# Nanobody design against a phosphomevalonate dehydratase small subunit-like protein

The target is a phosphomevalonate dehydratase small subunit-like domain-containing protein.

Target sequence: MKMKGRIVNGGNASGQAVVLDVPFSFIGDFDPNSGKITIPNHSMFGQSIAGRILVCPTGKGGTIAPFIAYEAMKKGNAPAAILCREADPILCESALAIDIPMLDSFDEDLYGMIENGQSVSIENDDVSVNE

Starting nanobody, numbered sequentially like the target: QVQLQESGGGLVQAGGSLRLSCAASGRTFSIFAVGWFRQAPGKEREFVATIFTRNGNTYYTDSVKGRFTISRDNAKNTVYLQMNSLKPDDTAVYYCAATEDEEADSIYAEDYDYWGQGTQVTVSS

Here is the predicted structure of the unmutated complex.
Amino acid sequence: MKMKGRIVNGGNASGQAVVLDVPFSFIGDFDPNSGKITIPNHSMFGQSIAGRILVCPTGKGGTIAPFIAYEAMKKGNAPAAILCREADPILCESALAIDIPMLDSFDEDLYGMIENGQSVSIENDDVSVNE
Amino acid sequence: QVQLQESGGGLVQAGGSLRLSCAASGRTFSIFAVGWFRQAPGKEREFVATIFTRNGNTYYTDSVKGRFTISRDNAKNTVYLQMNSLKPDDTAVYYCAATEDEEADSIYAEDYDYWGQGTQVTVSS
């Protein structure tokens, strides 16, 4: 299955999807020392996003988020890419700070196309989900 | 509501150490971040450090990096600020603050809902 998104930060990446149904911030929703999701009472709590494709609806802001993302990158715990329904400016800055692909505003319903654990490939504005 | 009480302030010589404590009581389960701010005479209150409750992430202002460590004891609902290698410029009233807002920037005083009364730290040269 394929879709196209708007490029927020360009590049190529591949990995398994981690799909969140709530907005994401590197500040409180993520531990840079382990790469794990820390959202309380969420089905993805404790799931690592290190080297994986993070899918979320949008970001939450917070001007220190890019710093936390950068710490994660230095430790090898950053995600490989971010796909979202609508980019938040601070989440964009985080993706730029760690230089990973980020796309939003897809031509298909992102949540109808990608499930947790599926293999996802990103090539510029093209996203492919294993069939 | 949340109530915060600082302790551990005092007089110390330059190069010395102090540990501040911030004890939280009340509805502490909803706290997202606990921060330390300080205010020297005639100056505005400035951010020092913050710790996030979900994951233990910390963030420090540049002037205290490497000298100060913020930490948390969940069992006691207490946050600590370990201050090492103190300088006369660290002299201030230190305030503990807390917020329940997971979307707050956490480095701005305006984003904090609850405040302690402050504890004086004086560093002599």

All structures and binding effects here are computed predictions, not measurements.

## Round 1

Q: The nanobody's Phe32 (CDR1) rests against target Ile27 and Gly28, and its Phe52 (CDR2) against target Ile27 and Ile64. What do p.Phe32Val and p.Phe52Val do together?

A: They are predicted to destabilize the complex greatly, so the starting design remains the incumbent, the best so far. Val32 has no lasting contact, and Val52 keeps only target Ile27. Lost nonpolar packing is a plausible cause, though the two replacements cannot be separated here.

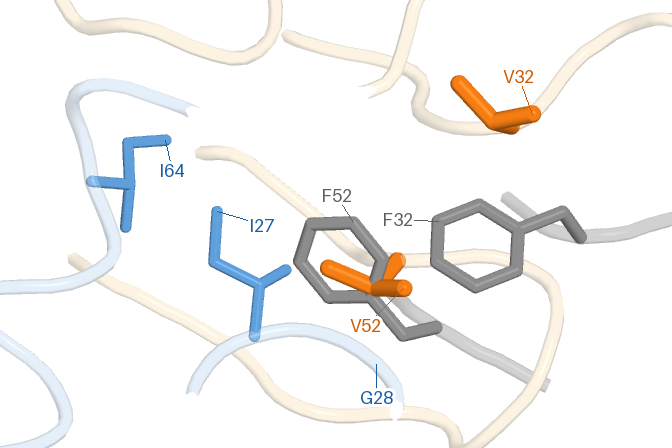
Replacements p.Phe32Val and p.Phe52Val by target Ile27, Gly28 and Ile64, with old side chains gray, new ones orange and target residues blue. Here and below, any dashes link polar atoms that lie close in one sampled model; the text goes by what most predictions agree on, which may be fewer bonds.

## Round 2

Q: Binder Tyr59 (CDR2) lies against target Ile64 and Phe67, while Glu102 (CDR3) forms a salt bridge with target Lys60, near the like-charged Asp29. How do p.Tyr59Trp and p.Glu102Tyr fare?

A: Predicted affinity is lower, and the incumbent stays. Trp59 keeps the same partners, whereas Tyr102 merely leans on target Lys60. The missing charge pair is the likelier cause.

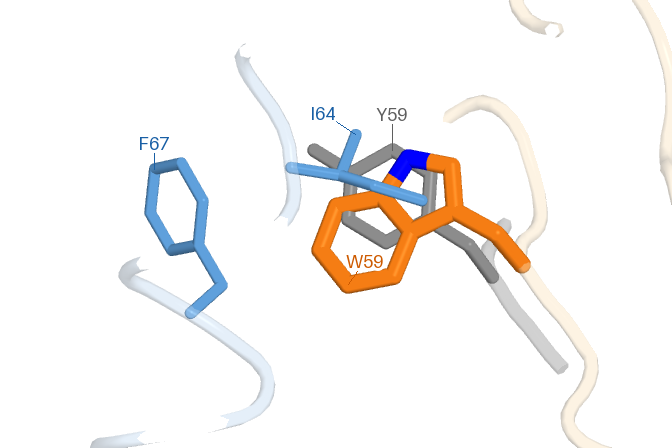
Replacement p.Tyr59Trp beside target Ile64 and Phe67.

## Round 3

Q: Binder Asn57 (CDR2) hydrogen-bonds to the backbone of target Ile27 and Phe30 and touches Pro32. Binder Glu103 (CDR3) lies against target Lys60. What follows from p.Asn57Thr and p.Glu103Asn?

A: Predicted affinity is about unchanged, and neither is kept. Thr57 trades its hydrogen bonds for packing against target Pro32 and Ile68, and binder Asn55 loses its bonds to target Ile27 and Gly28. Asn103 gains one to the target's Gly61 backbone, so gains and losses may cancel.

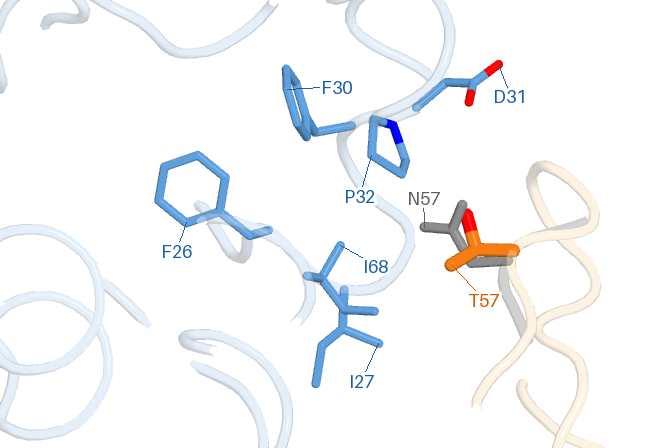
Replacement p.Asn57Thr among target Ile27, Phe30, Pro32 and Ile68.

## Round 4

Q: Binder Phe52 covers target Ile27 and Ile64, and Asn57 bonds to the target's backbone at Ile27 and Phe30. What is the effect of p.Phe52Met with p.Asn57Glu?

A: The variant is far less likely to bind, by the model, and is dropped. It has no reliable placement, so its contacts are unknown. Glutamate may fit poorly because it is longer, charged and unable to donate side-chain hydrogen bonds, but methionine could also contribute.

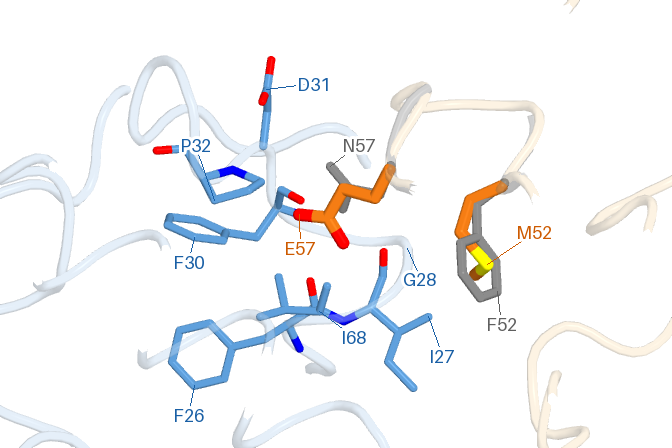
Replacements p.Phe52Met and p.Asn57Glu, overlaid on the earlier design's pose near target Ile27, Phe30 and Pro32.

## Round 5

Q: Binder Tyr59 meets target Ile64 and Phe67, and Glu103 meets target Lys60. How does p.Tyr59Trp perform alongside p.Glu103Asp?

A: This pair is predicted to bind more tightly and becomes the incumbent. Trp59 offers the same nonpolar partners a broader ring, Asp103 hydrogen-bonds to the target's Gly61 backbone, and binder Glu102 no longer crowds target Asp29. Any of these could help. The result also points to p.Glu102Tyr as the liability in round 2.

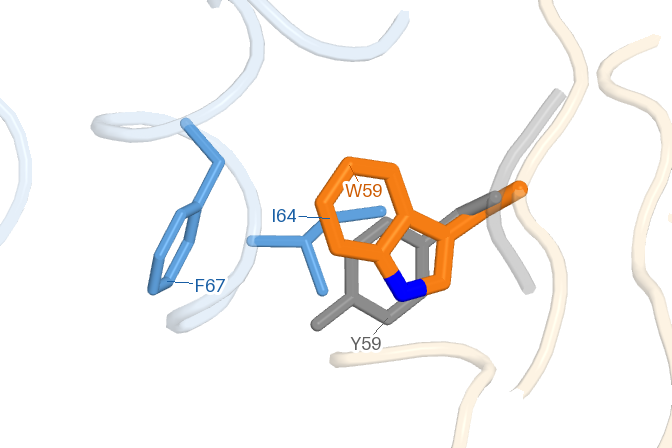
Replacement p.Tyr59Trp next to target Ile64 and Phe67.

## Round 6

Q: Binder Phe32 sits on target Ile27 and Gly28, and Glu102 pairs with target Lys60. What happens with p.Phe32Asp and p.Glu102Ala?

A: Predicted affinity falls sharply, leaving the incumbent in place. Asp32 makes no persistent contact, and Ala102 only grazes target Ile27. Binder Asp103 takes over the Lys60 salt bridge, but gives up target Gly61 and nears the negative Asp29. That rearrangement apparently cannot offset losing both the ring and the glutamate.

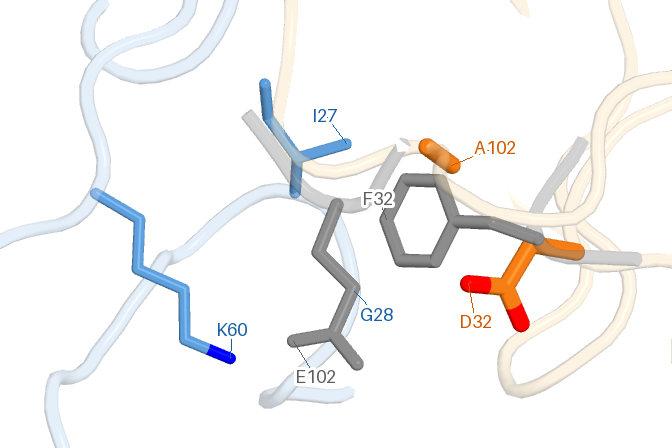
Replacements p.Phe32Asp and p.Glu102Ala with target Ile27, Gly28 and Lys60.

## Round 7

Q: Binder Thr58 (CDR2) has no lasting contact with the target. What does p.Thr58Tyr do on its own?

A: It is predicted to stabilize the complex and joins the incumbent. Tyr58 makes no lasting contact either, so the contacts do not explain the gain. An indirect effect on its neighbors Asn57 and Trp59 is conceivable.

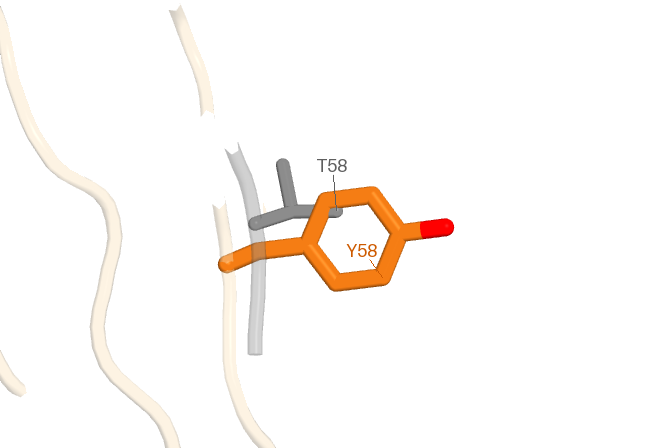
Replacement p.Thr58Tyr, with no target residue near enough to draw.

## Round 8

Q: Binder Asn57 bonds to the backbone of target Ile27 and Phe30. Asp105 (CDR3) nestles against target Gly62 and Thr63, hydrogen-bonding to the latter's backbone and side chain. Where do p.Asn57Val and p.Asp105Asn lead?

A: The model makes binding much less likely, and the incumbent holds. No dependable pose emerges. Valine has no polar side-chain group, and asparagine lacks aspartate's charge, so both sets of hydrogen bonds may suffer.

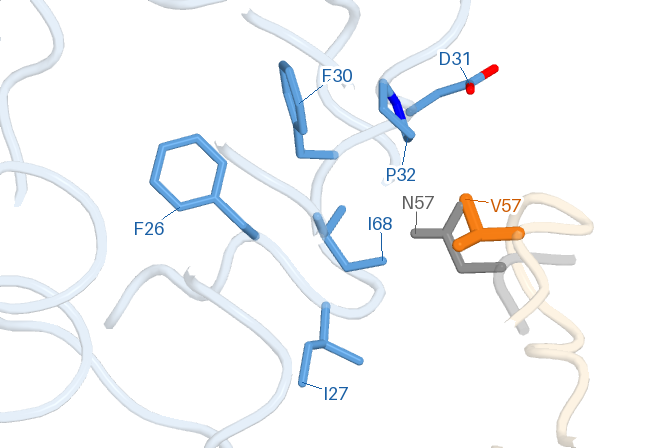
Replacement p.Asn57Val near target Ile27, Phe30, Pro32 and Ile68.

## Round 9

Q: Binder Arg54 (CDR2) forms a salt bridge with target Asp29 and touches Gly28 and Pro40, close to the positive Lys60. Binder Ala104 (CDR3) brushes target Gly61 and Gly62. How do p.Arg54Val and p.Ala104Tyr compare with the incumbent?

A: They are predicted to bind much more weakly and are discarded. Val54 keeps only target Gly28, and Tyr104 finds no stable partner. Binder Asn55 and Asp103 also lose hydrogen bonds. The missing salt bridge may matter, as may the added bulk at 104.

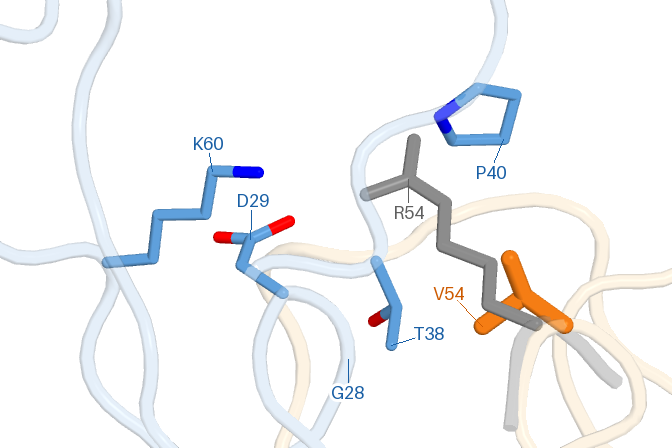
Replacement p.Arg54Val amid target Gly28, Asp29, Pro40 and Lys60.

## Round 10

Q: Binder Trp59 lies on target Ile64 and Phe67, while Ile107 (CDR3) lightly touches target Thr63 and Ile64. What comes of p.Trp59Tyr with p.Ile107Glu?

A: A large destabilization is predicted, so Trp59 and Ile107 stay. Tyr59 retains the same partners, Glu107 presses against target Ile64, and binder Asp105 stops packing against target Gly62. A charge on a nonpolar surface is probably costly, and the reversion may also undo some of round 5's gain.

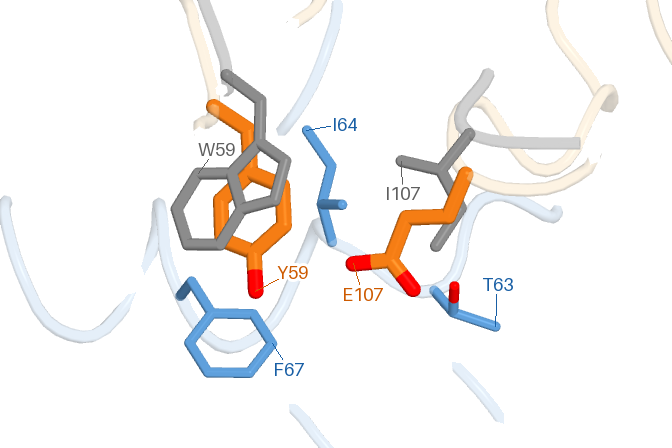
Replacements p.Trp59Tyr and p.Ile107Glu beside target Thr63, Ile64 and Phe67.

## Round 11

Q: In the incumbent, binder Phe32 rests on target Gly28. What is the result of p.Phe32Ile alone?

A: Predicted affinity is far lower, and Phe32 is retained. Ile32 has no lasting contact, and binder Arg54 also stops packing against target Gly28. Being hydrophobic seems insufficient here. Glycine leaves its backbone exposed, and a flat ring can probably cover it where isoleucine, valine and aspartate fall short.

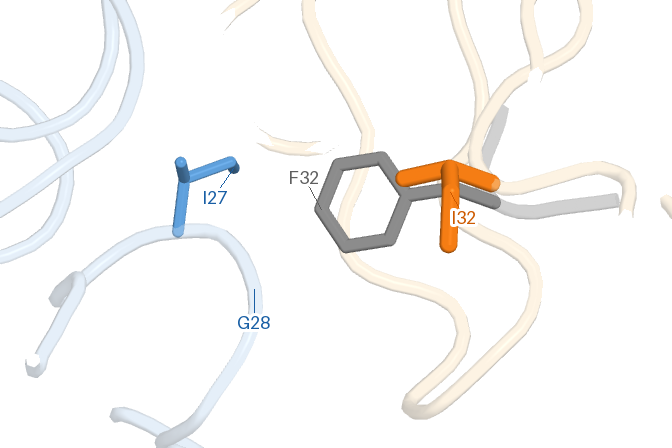
Replacement p.Phe32Ile near target Ile27 and Gly28.

## Round 12

Q: Binder Phe52 contacts target Ile27 and Ile64, and Glu102 bridges to target Lys60 with Asp29 nearby. How does the complex respond to p.Phe52Val and p.Glu102Ser?

A: The pair is predicted to destabilize it and is not adopted. Val52 only skims target Ile27 and Gly28, while binder Arg54 switches from packing on Gly28 to hydrogen-bonding with its backbone. Ser102 hydrogen-bonds to target Lys60, plausibly a poor substitute for a salt bridge, as in rounds 2 and 6 losing this glutamate also accompanies a decline.

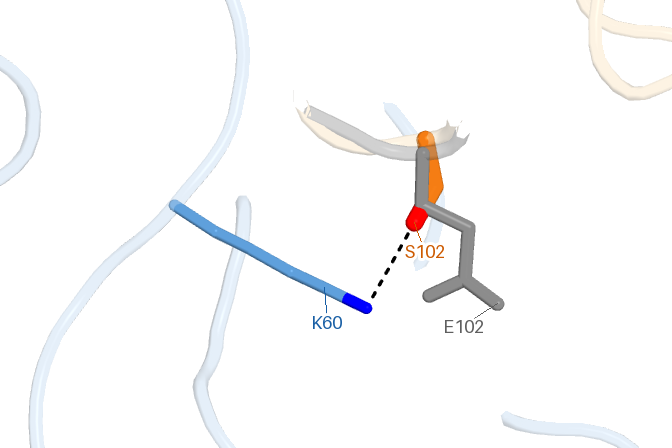
Replacement p.Glu102Ser facing target Lys60.

## Round 13

Q: Binder Arg54 pairs with target Asp29, and Asn57 holds the backbone of target Ile27 and Phe30. What do p.Arg54Ile and p.Asn57Asp bring?

A: Binding becomes far less likely, by the model, and the incumbent stands. The variant's position is too uncertain to assign contacts. Removing a positive charge and adding a negative one may be unfavorable near the target's acidic Asp29 and Asp31.

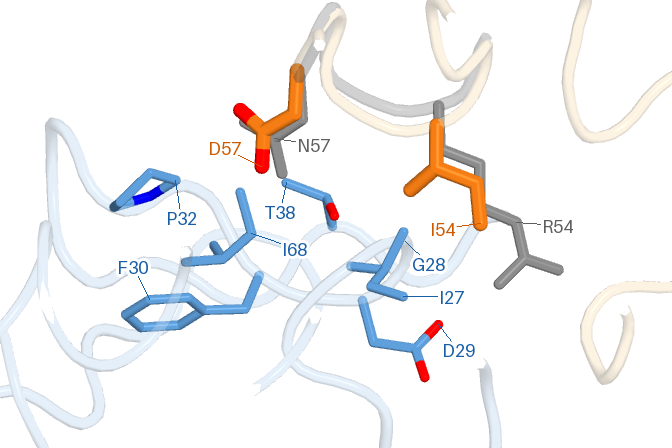
Replacements p.Arg54Ile and p.Asn57Asp, superimposed on the earlier design's pose by target Ile27, Asp29 and Phe30.

## Round 14

Q: Binder Arg54 reaches target Gly28, Asp29 and Pro40, whereas Ser106 (CDR3) just grazes target Ile64. What is expected of p.Arg54Gly with p.Ser106Ala?

A: Much weaker binding is predicted, and both are set aside. Neither new residue stays in contact, and binder Phe32 slips off target Gly28. Arginine's loss is the likelier cause, given rounds 9 and 13, although it is never replaced alone.

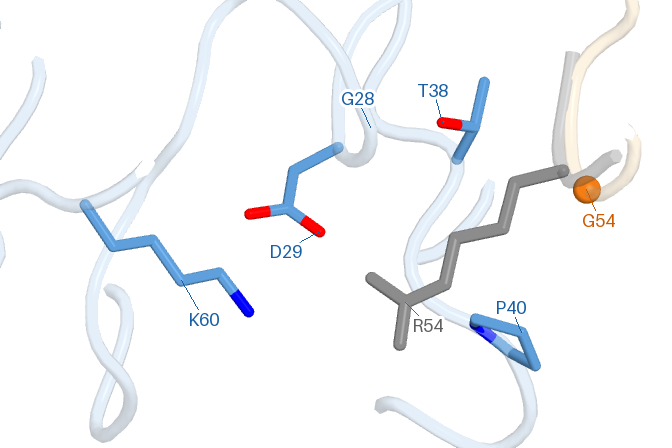
Replacement p.Arg54Gly near target Gly28, Asp29, Pro40 and Lys60.

## Round 15

Q: Binder Asn55 (CDR2) hydrogen-bonds to target Thr38 and to the backbone of Ile27, Gly28 and Phe30. Binder Ala104 skims target Gly61 and Gly62. How do p.Asn55His and p.Ala104Thr turn out?

A: Predicted affinity drops steeply, so the incumbent continues. His55 keeps only the bond to target Ile27 and leans on Gly28 and Asp31, while Thr104 brushes target Ile27 and Gly62. Binder Asn57 and Asp103 lose their bonds to the target's backbone, though Asp105 gains one at Ile64. Histidine's bulk may disrupt a network that fits a compact amide.

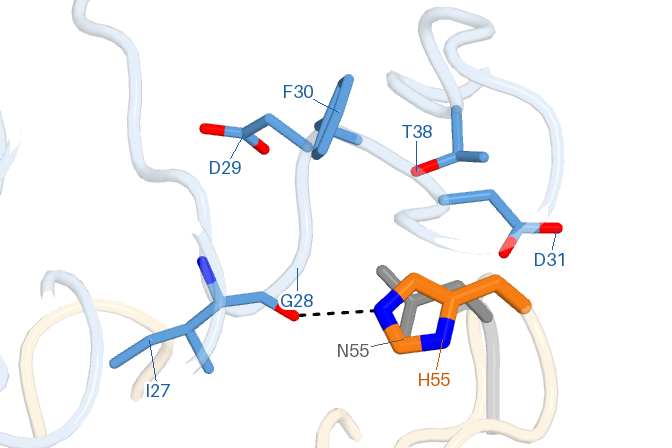
Replacement p.Asn55His among target Ile27, Gly28, Phe30, Asp31 and Thr38.

## Round 16

Q: Binder Phe52 lies against target Ile27 and Ile64, and Asp111 (CDR3) has no persistent target contact. What do p.Phe52Val and p.Asp111Glu do?

A: The variant is predicted to bind more tightly and becomes the incumbent. Val52 packs against target Ile27, Glu111 stays off the target, and binder Arg54 exchanges its packing on target Gly28 for a backbone hydrogen bond. That bond also appears in rounds 1 and 12, so it cannot alone explain the gain. Those earlier declines now look more attributable to replacing Phe32 and Glu102.

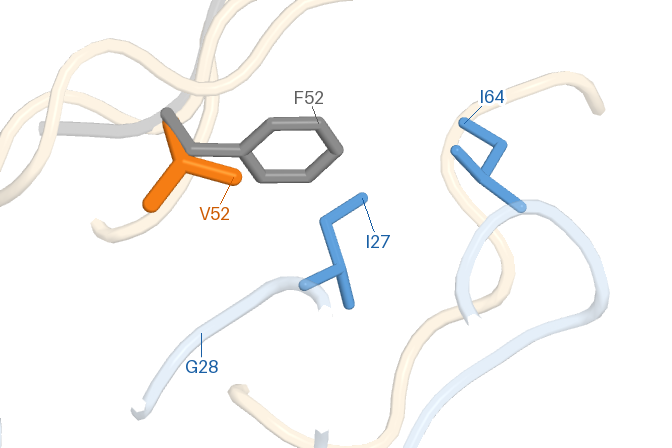
Replacement p.Phe52Val beside target Ile27, Gly28 and Ile64.

## The final design

The best design is round 16's, carrying p.Phe52Val, p.Thr58Tyr, p.Tyr59Trp, p.Glu103Asp and p.Asp111Glu. Its interface is modelled with confidence, and its predicted affinity is far higher than the starting design's.

Final sequence: QVQLQESGGGLVQAGGSLRLSCAASGRTFSIFAVGWFRQAPGKEREFVATIVTRNGNYWYTDSVKGRFTISRDNAKNTVYLQMNSLKPDDTAVYYCAATEDEDADSIYAEEYDYWGQGTQVTVSS

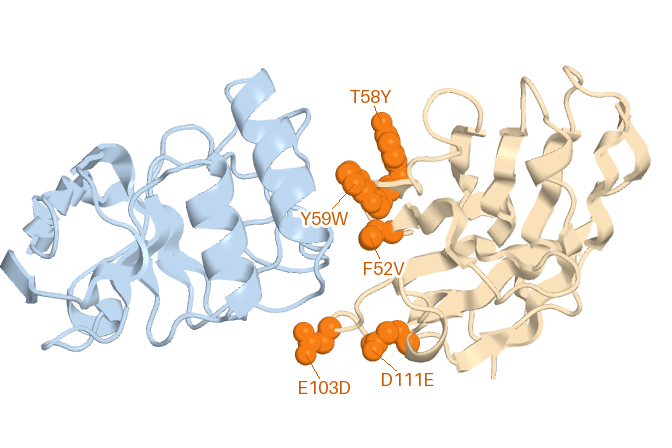
The final complex, with the target pale blue, the binder pale orange and side chains differing from the start shown as orange spheres.

## What the predictions favor

Along the target loop from Ile27 to Phe30, the predictions favor an aromatic ring at binder position 32, a positive Arg54 opposite target Asp29, and compact asparagines at 55 and 57 to bond with the backbone. Threonine at 57 is tolerated in one pairing, and valine suffices at 52.

At the target loop from Lys60 to Thr63, they favor acidic binder residues: Glu102 for Lys60, Asp103 for the Gly61 backbone and Asp105 for Thr63. Target Ile64 and Phe67 suit largely nonpolar partners, here Trp59 and Ile107. Binder Tyr58 improves the prediction without direct contact, and Glu111's contribution is unresolved.

The predictions argue most directly against losing the ring at 32. From paired replacements, they also discourage removing the charge at 54, 102 or 105, placing acids at 57 or 107, and adding bulk at 55 or 104.